Target, an RHS repeat domain-containing protein from Pasteurellaceae: MFRYDKVGRLIEQRQWQMNDSGLANSQVISYQYDKNGNRTKLTLPNKDELRYLYYGSGYLSAIKYNDNLITEISRDKLHQEISRSQGV

Starting binder, a nanobody of 120 residues: EVQLVESGGGLVQPGGSLRLSCTTSTSLSRLIQIGWYRQAPGKQRELVASIVINGRTKYADSMKGRFTISRDNARNTVFLEMNNLTTEDTAVYYCNAIRALLRPGFDQYWGQGTQVTVSS

The predicted pose of the binder on its target:
């Protein structure tokens, strides 16, 4: 099941699981956006966060998992990718 | 695409120990989280233990002190050491991994599961 904000951007994704007894539970993923419409944060079912950092109108510069920088992208004056680092 | 292969399950007596292994088809440094879930018959799948990319670990309260998660980055392998097992620990144990995507999102991967049975 999906929920959207008033401008049509996905803000919540809910999945239902059935066990052997027919009982249901749900896993929730939520999303946040900046004023330019870039998706800036995902909140996982365990409440950990993926954060996407941008500059300008939407050029991805970094990804964080909670407080850990996991990806960093360097770009030139035309916003073309020069290099990319991955990992901790 | 990431493949996860579990091993080490089996039949053990109450009070016994088992060590589960999960080998991944990619470097562990490409995964933001990897860990273990279990599902007993008639129950929901539940977190057992996880380790995140910076090495921090998380355990469900009921496993605290009895189970230990660890990793060997050189072998792309994560371990679950289970001690003082009881019949309540009988379940299929699944390896789970999460990879962050450059297009905001994530992929989640599951292994096929390995059966742990605690019975006298």
């Amino acid at each position: 099941m999906f929920r959207y904000d008033k401008v049509g951007r996905l803000i919540e994704q809910r999945q239902w699981q059935m066990n052997d007894s027919g009982l249901a539970n749900s896993q929730v993923i939520s999303y946040q956006y900046d004023k330019n419409g870039n998706r800036t944060k995902l909140t996982l079912p365990n409440k950990d966060e993926l954060r996407y950092l941008y500059y300008g109108s939407g050029y991805l510069s970094a990804i964080k998992y909670n407080d850990n920088l996991i990806t960093e992208i360097s770009r030139d004056k035309l916003h073309q990718e020069i290099s990319r680092s991955q990992g901790v | 695409e990431v493949q996860l292969v579990e091993s080490g399950g089996g039949l053990v007596q109450p009070g016994g120990s088992l060590r589960l292994s999960c080998t991944t088809s990619t470097s562990l440094s490409r995964l933001i989280q990897i860990g273990w879930y279990r599902q007993a018959p008639g129950k929901q799948r539940e977190l057992v233990a996880s380790i995140v990319i910076n090495g921090r670990t998380k355990y469900a309260d009921s496993m605290k002190g009895r189970f230990t998660i660890s990793r060997d980055n050189a072998r792309n392998t994560v371990f679950l050491e289970m001690n003082n097992l009881t019949t309540e620990d009988t379940a299929v144990y699944y390896c789970n991994a999460i990879r962050a995507l450059l297009r905001p999102g994530f992929d989640q991967y599951w292994g096929q599961g390995t059966q742990v049975t605690v019975s006298s």

The site lies mostly on β-strands and is rich in aliphatic residues and tyrosines. The binder's CDR1 and CDR2 cover target L50, Y65, N68, I70 and V88, while CDR3 meets target I29, R39, L42, L44, L50 and Y52. The framework adds contacts with target D20 and N25. Numbering is sequential along each chain and follows no antibody scheme.

All structures and effects on binding here are inferred by computation, not observed in experiments. Each variant is compared with the parent sequence, meaning the best design up to that point.

## Variant 1: I32→W

With I32→W in place, the target is predicted to be engaged far worse than by the parent sequence. In CDR1, I32 rests against target L50 and Y65, whereas the tryptophan variant has no reliable pose. The indole is probably too large for this space. I32 stays.

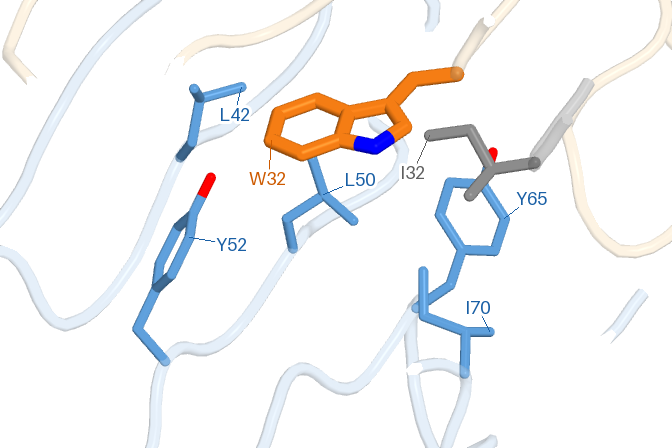
I32→W near target L50, Y65 and I70, with the old side chain gray, the new one orange and target residues blue. In every panel, a dashed line is a polar contact in that particular model; the discussion ignores those that don't recur across predictions.

## Variant 2: V52→S

Should V52→S be made, recognition of the target is expected to continue about unaltered. Serine lies against target Y65 as valine does, and its CDR2 neighbor I53 gains contact with the same ring. A small polar side chain appears tolerable here but brings no advantage, so V52 stays.

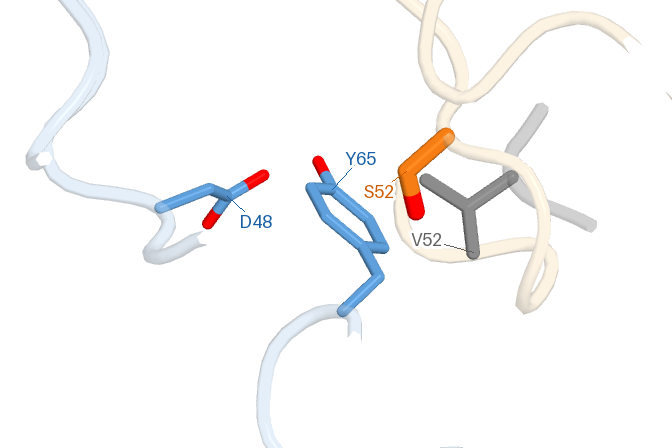
V52→S beside target D48 and Y65.

## Variant 3: I53→V

The predicted consequence of I53→V is roughly preserved binding. Isoleucine contacts target I70 and V88, while the shorter valine only grazes I70. Binder I32 picks up target I70, and binder Q44 loses target N25. The gain may offset the losses, and the parent sequence stands.

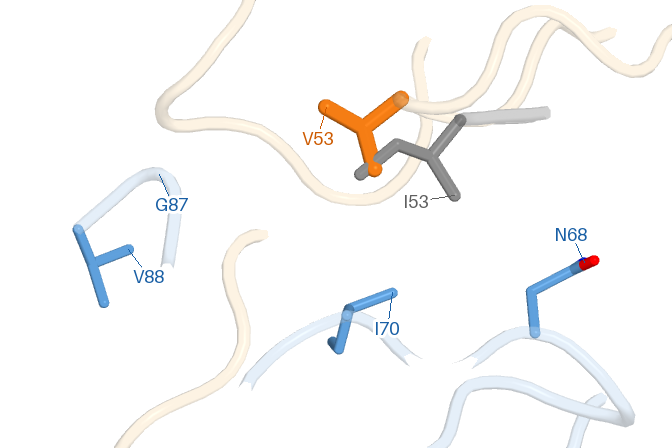
I53→V with target N68, I70, G87 and V88.

## Variant 4: I32→L

With I32→L, modelled engagement is worse than for the parent sequence. The contacts with target L50 and Y65 give way to an uncertain placement. Leucine matches isoleucine in size but branches farther from the backbone, which suggests that shape matters here as well as hydrophobicity. The replacement is dropped.

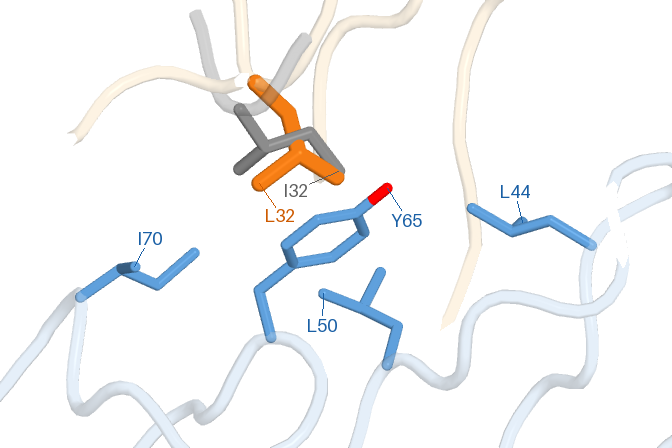
I32→L among target L44, L50, Y65 and I70.

## Variant 5: P104→E

Should P104→E be made, recognition is predicted to deteriorate sharply. In CDR3, P104 sits against target R39 and Y52 and forms a backbone hydrogen bond to R39. Glutamate could in principle pair with that arginine, yet no dependable pose emerges. The proline, which may fix the loop's shape, is retained.

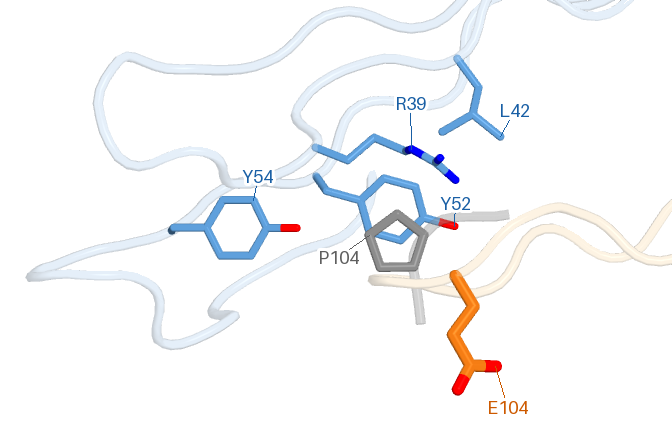
P104→E laid onto the parent's pose, near target R39 and Y52.

## Variant 6: L101→V

The computed consequence of L101→V is greatly weakened binding. This CDR3 leucine hydrogen-bonds to target Y52 through its backbone, and the valine variant cannot be placed with confidence. Branching next to the main chain may disturb the conformation that the bond requires. Valine is not kept.

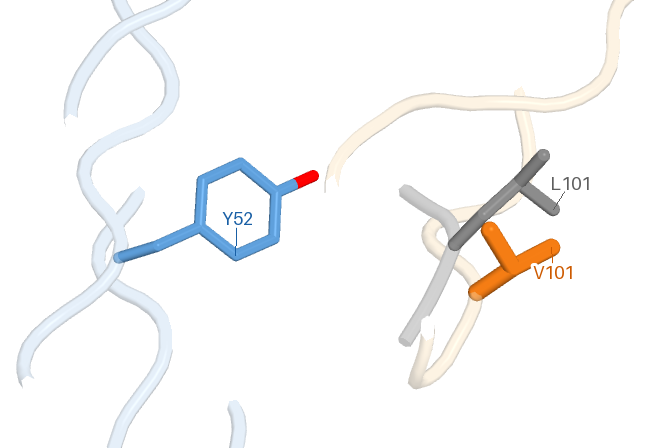
L101→V beside target Y52.

## Variant 7: P104→M

With P104→M in place, the target is expected to be engaged less well. Proline's contacts with target R39 and Y52 have no trustworthy counterpart in the variant, which is set aside. Methionine is nonpolar but flexible, so hydrophobicity alone seems a poor substitute for the ring.

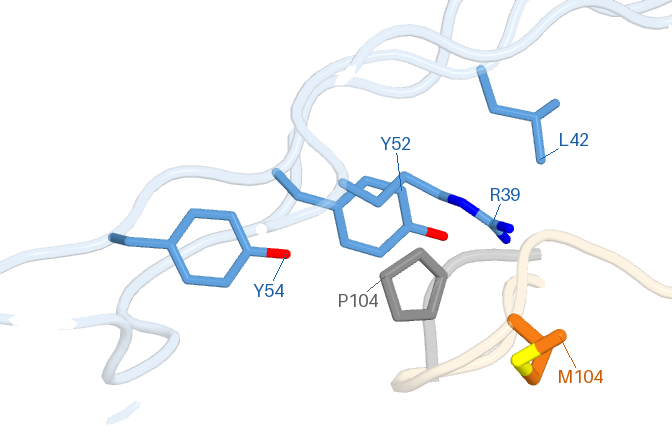
P104→M with target R39, L42, Y52 and Y54.

## Variant 8: P104→R

If P104→R is made, predicted recognition falls steeply. The binder has no settled pose to replace proline's fit against target R39 and Y52. Repulsion from R39 is possible, but glutamate also fares badly, making the loss of proline's compact, constrained shape the simpler inference. P104 stays.

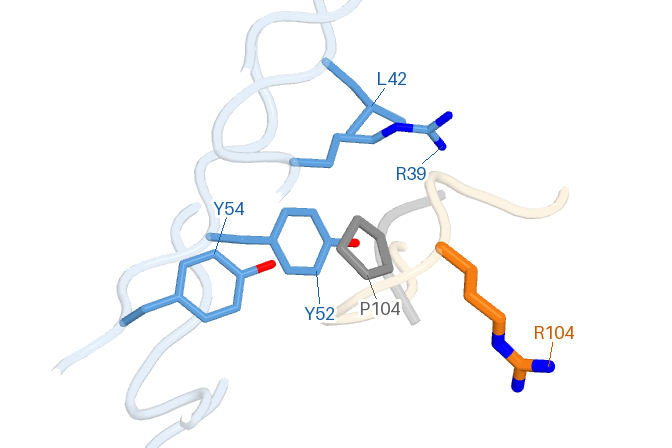
P104→R superimposed on the parent's pose, near target R39 and Y52.

## Variant 9: G105→E

The expected consequence of G105→E is weakened binding. In CDR3, G105 makes another backbone hydrogen bond to target Y52, and with glutamate the binding geometry is uncertain. Glycine allows close approach and unusual backbone angles, either of which could matter next to a proline. It is retained.

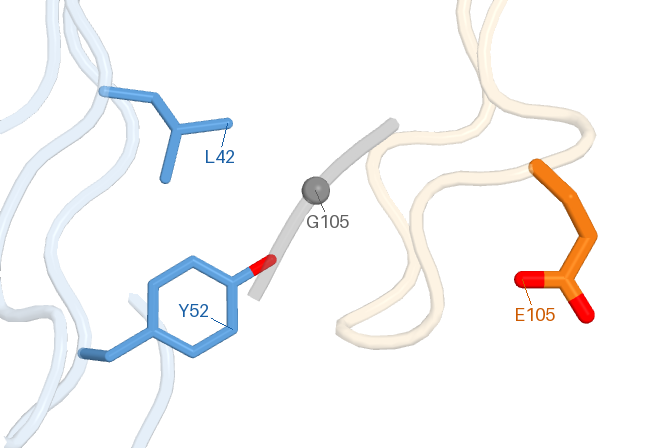
G105→E laid onto the parent's pose, beside target L42 and Y52.

## Variant 10: G105→M

With G105→M in place, computed engagement is far poorer than for the parent sequence. No reliable pose remains to support the backbone bond to target Y52. Since methionine is uncharged, the trouble at this position probably comes from having a side chain at all. The variant is discarded.

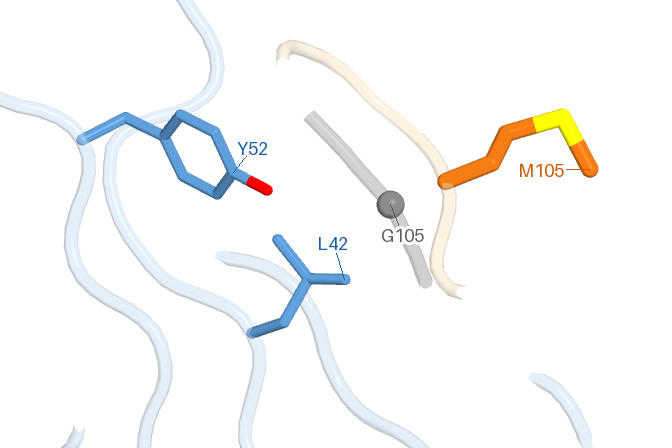
G105→M superimposed on the parent's pose, with target L42 and Y52.

## Variant 11: P104→W

Should P104→W be made, recognition is expected to deteriorate severely. An indole might stack on target R39 or Y52, both of which proline touches, but the model finds no convincing arrangement. As with the charged and flexible replacements, this points to a need for proline's geometry. P104 stays.

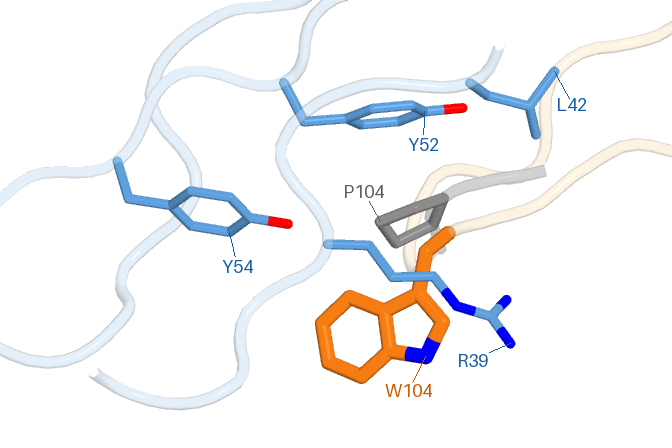
P104→W among target R39, L42, Y52 and Y54.

## Variant 12: L101→K

The predicted consequence of L101→K is strengthened binding. Lysine keeps the backbone hydrogen bond to target Y52, and the gains appear elsewhere: binder I32 meets target I70, binder Q33 meets target Y65, and binder I98 meets target L44.

Like leucine and unlike valine, lysine is unbranched next to the backbone, so it may preserve the loop while letting the binder seat differently. Its own contacts do not explain the advantage over leucine. This variant becomes the parent sequence.

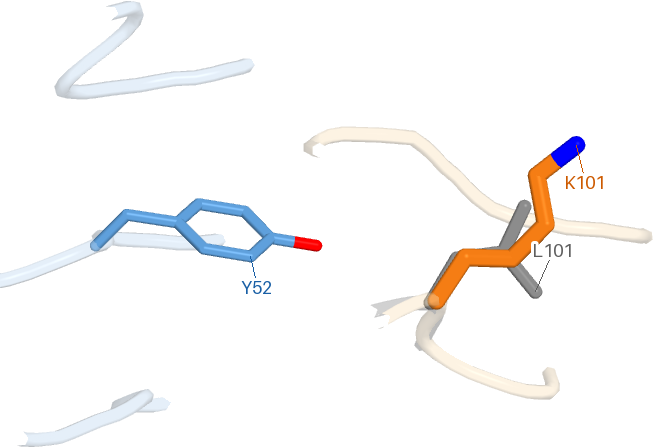
L101→K beside target Y52.

## Variant 13: I32→W

With I32→W added to the K101 parent sequence, the target is predicted to be engaged far worse. I32 now lies against target Y65 and I70, and tryptophan again leaves the complex without a credible pose. The shifted contacts apparently open no room for a large ring, and the replacement is dropped.

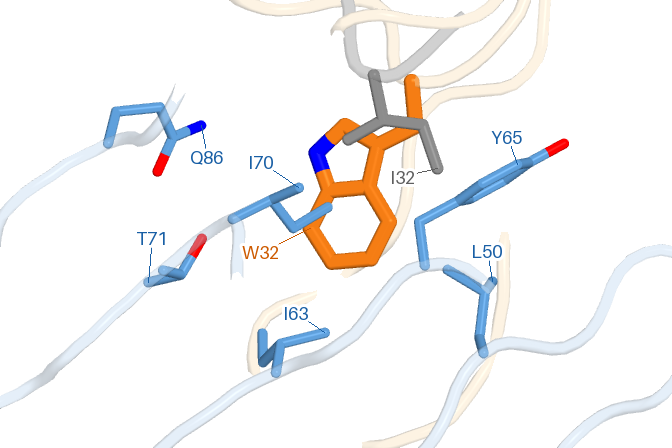
I32→W with target L50, I63, Y65 and I70.

## Variant 14: G105→W

If G105→W is made, modelled recognition deteriorates greatly. Where glycine bonds through its backbone to target Y52, tryptophan has no well-defined placement. Exchanging the smallest residue for the largest plausibly crowds the interface or distorts the loop. G105 stays.

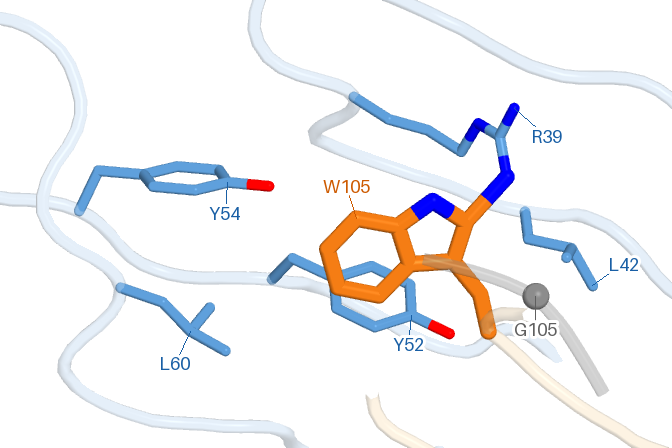
G105→W near target R39, L42, Y52, Y54 and L60.

## Variant 15: G105→L

The computed consequence of G105→L is much weaker binding. The pose is again unreliable, so the bond to target Y52 cannot be confirmed. Acidic, flexible, aromatic and branched side chains all fall short here, consistent with a requirement for glycine. The parent sequence is unchanged.

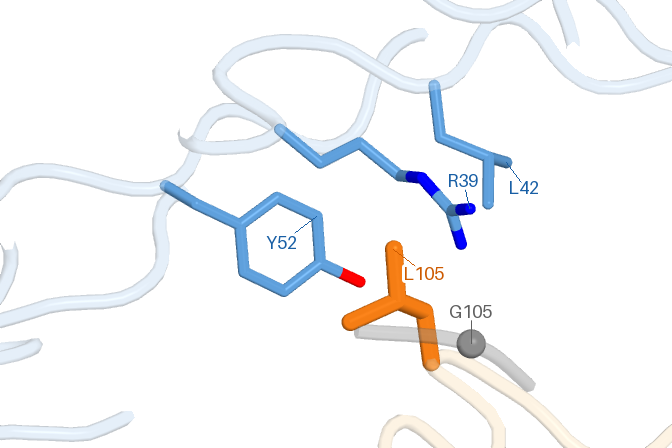
G105→L beside target R39, L42 and Y52.

## Variant 16: R56→T

With R56→T in place, the target is predicted to be engaged better than by the parent sequence. This CDR2 arginine only brushes target D67 and N68, and threonine likewise just reaches N68. Elsewhere, binder Q33 gains a hydrogen bond to target D48, while binder I53 loses target V88.

Shortening a long, loosely engaged side chain may let the loops settle more favorably, although the local contacts say little. T56 is carried forward with K101.

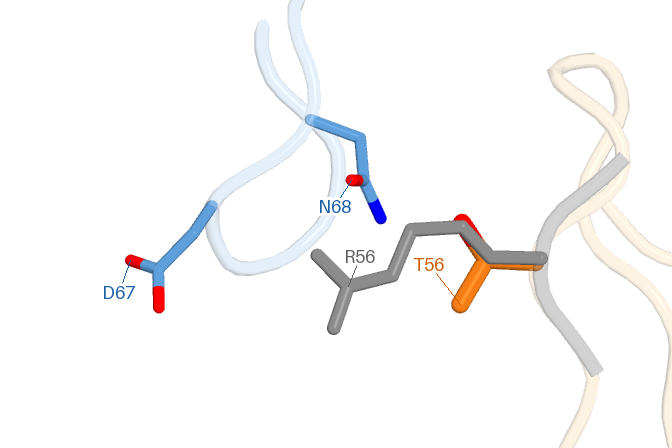
R56→T near target D67 and N68.

## Variant 17: N54→L

Should N54→L be made, recognition is expected to deteriorate. In the parent sequence, CDR2 residue N54 both touches target N68 and hydrogen-bonds to it. Leucine keeps the contact and reaches target V88, but its side chain cannot form the bond. Binder Q44 gains target N25, while binder I98 and F106 lose target L44 and P45, respectively.

The added contacts seem not to repay the lost polar pairing and the looser CDR3. N54 stays.

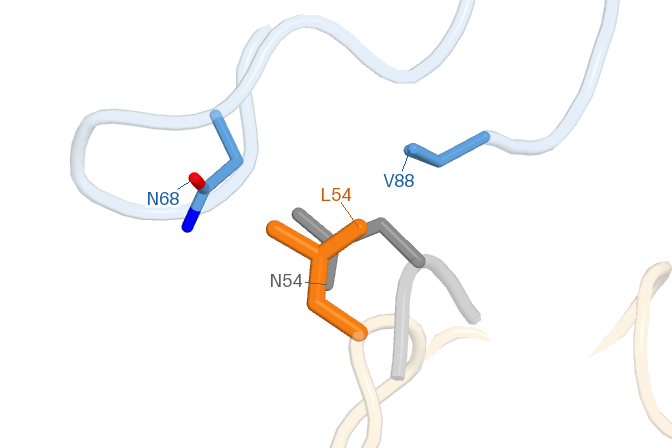
N54→L with target N68 and V88.

## Variant 18: I32→V

The modelled consequence of I32→V is strengthened binding. Valine retains the contacts with target Y65 and I70. Binder I98 now also reaches Y65, although binder Q33 gives up a hydrogen bond to that tyrosine.

Valine keeps isoleucine's β-branch with one carbon fewer. Together with the leucine and tryptophan results, this suggests a tight space suited to a compact, β-branched side chain. V32 is carried forward.

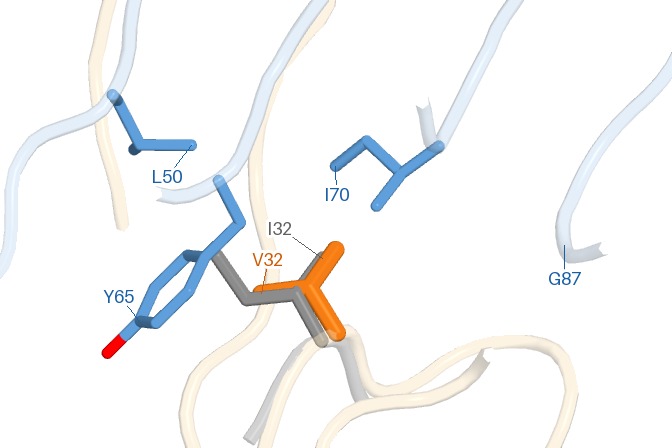
I32→V among target L50, Y65, I70 and G87.

## Final design and what the predictions favor

The best design overall is I32→V + R56→T + L101→K: EVQLVESGGGLVQPGGSLRLSCTTSTSLSRLVQIGWYRQAPGKQRELVASIVINGTTKYADSMKGRFTISRDNARNTVFLEMNNLTTEDTAVYYCNAIRAKLRPGFDQYWGQGTQVTVSS

It is predicted to bind far better than the starting nanobody, with moderate confidence in the modelled interface.

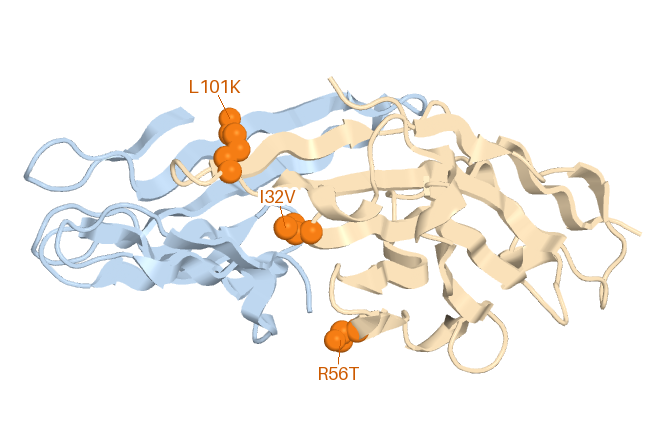
The whole final complex, with the target pale blue, the binder pale orange and the side chains that differ from the start as orange spheres.

The predictions favor a CDR3 that presents its backbone to the target: binder K101 and G105 hydrogen-bond to target Y52, and binder P104 to target R39. Proline at 104 and glycine at 105 outperform every alternative tried, and position 101 does best with lysine and poorly with β-branched valine. Around them, binder I98, A100 and F106 cover target I29, L44, P45, L50 and Y65, though no replacement tests these three positions.

At target Y65 and I70, the predictions favor a small, β-branched hydrophobic residue at binder position 32. Positions 52 and 53 accept serine and valine, respectively, without benefit. Toward target N68, short polar side chains are preferred, and binder N54 and T56 both hydrogen-bond to it in the final model. There, target D48 also takes a hydrogen bond from binder Q33 and a salt bridge from binder K58, neither tested directly.

The changes to avoid, on these predictions, are leucine or a large ring at binder position 32, leucine in place of the hydrogen-bonding N54, valine at 101, and the loss of P104 or G105.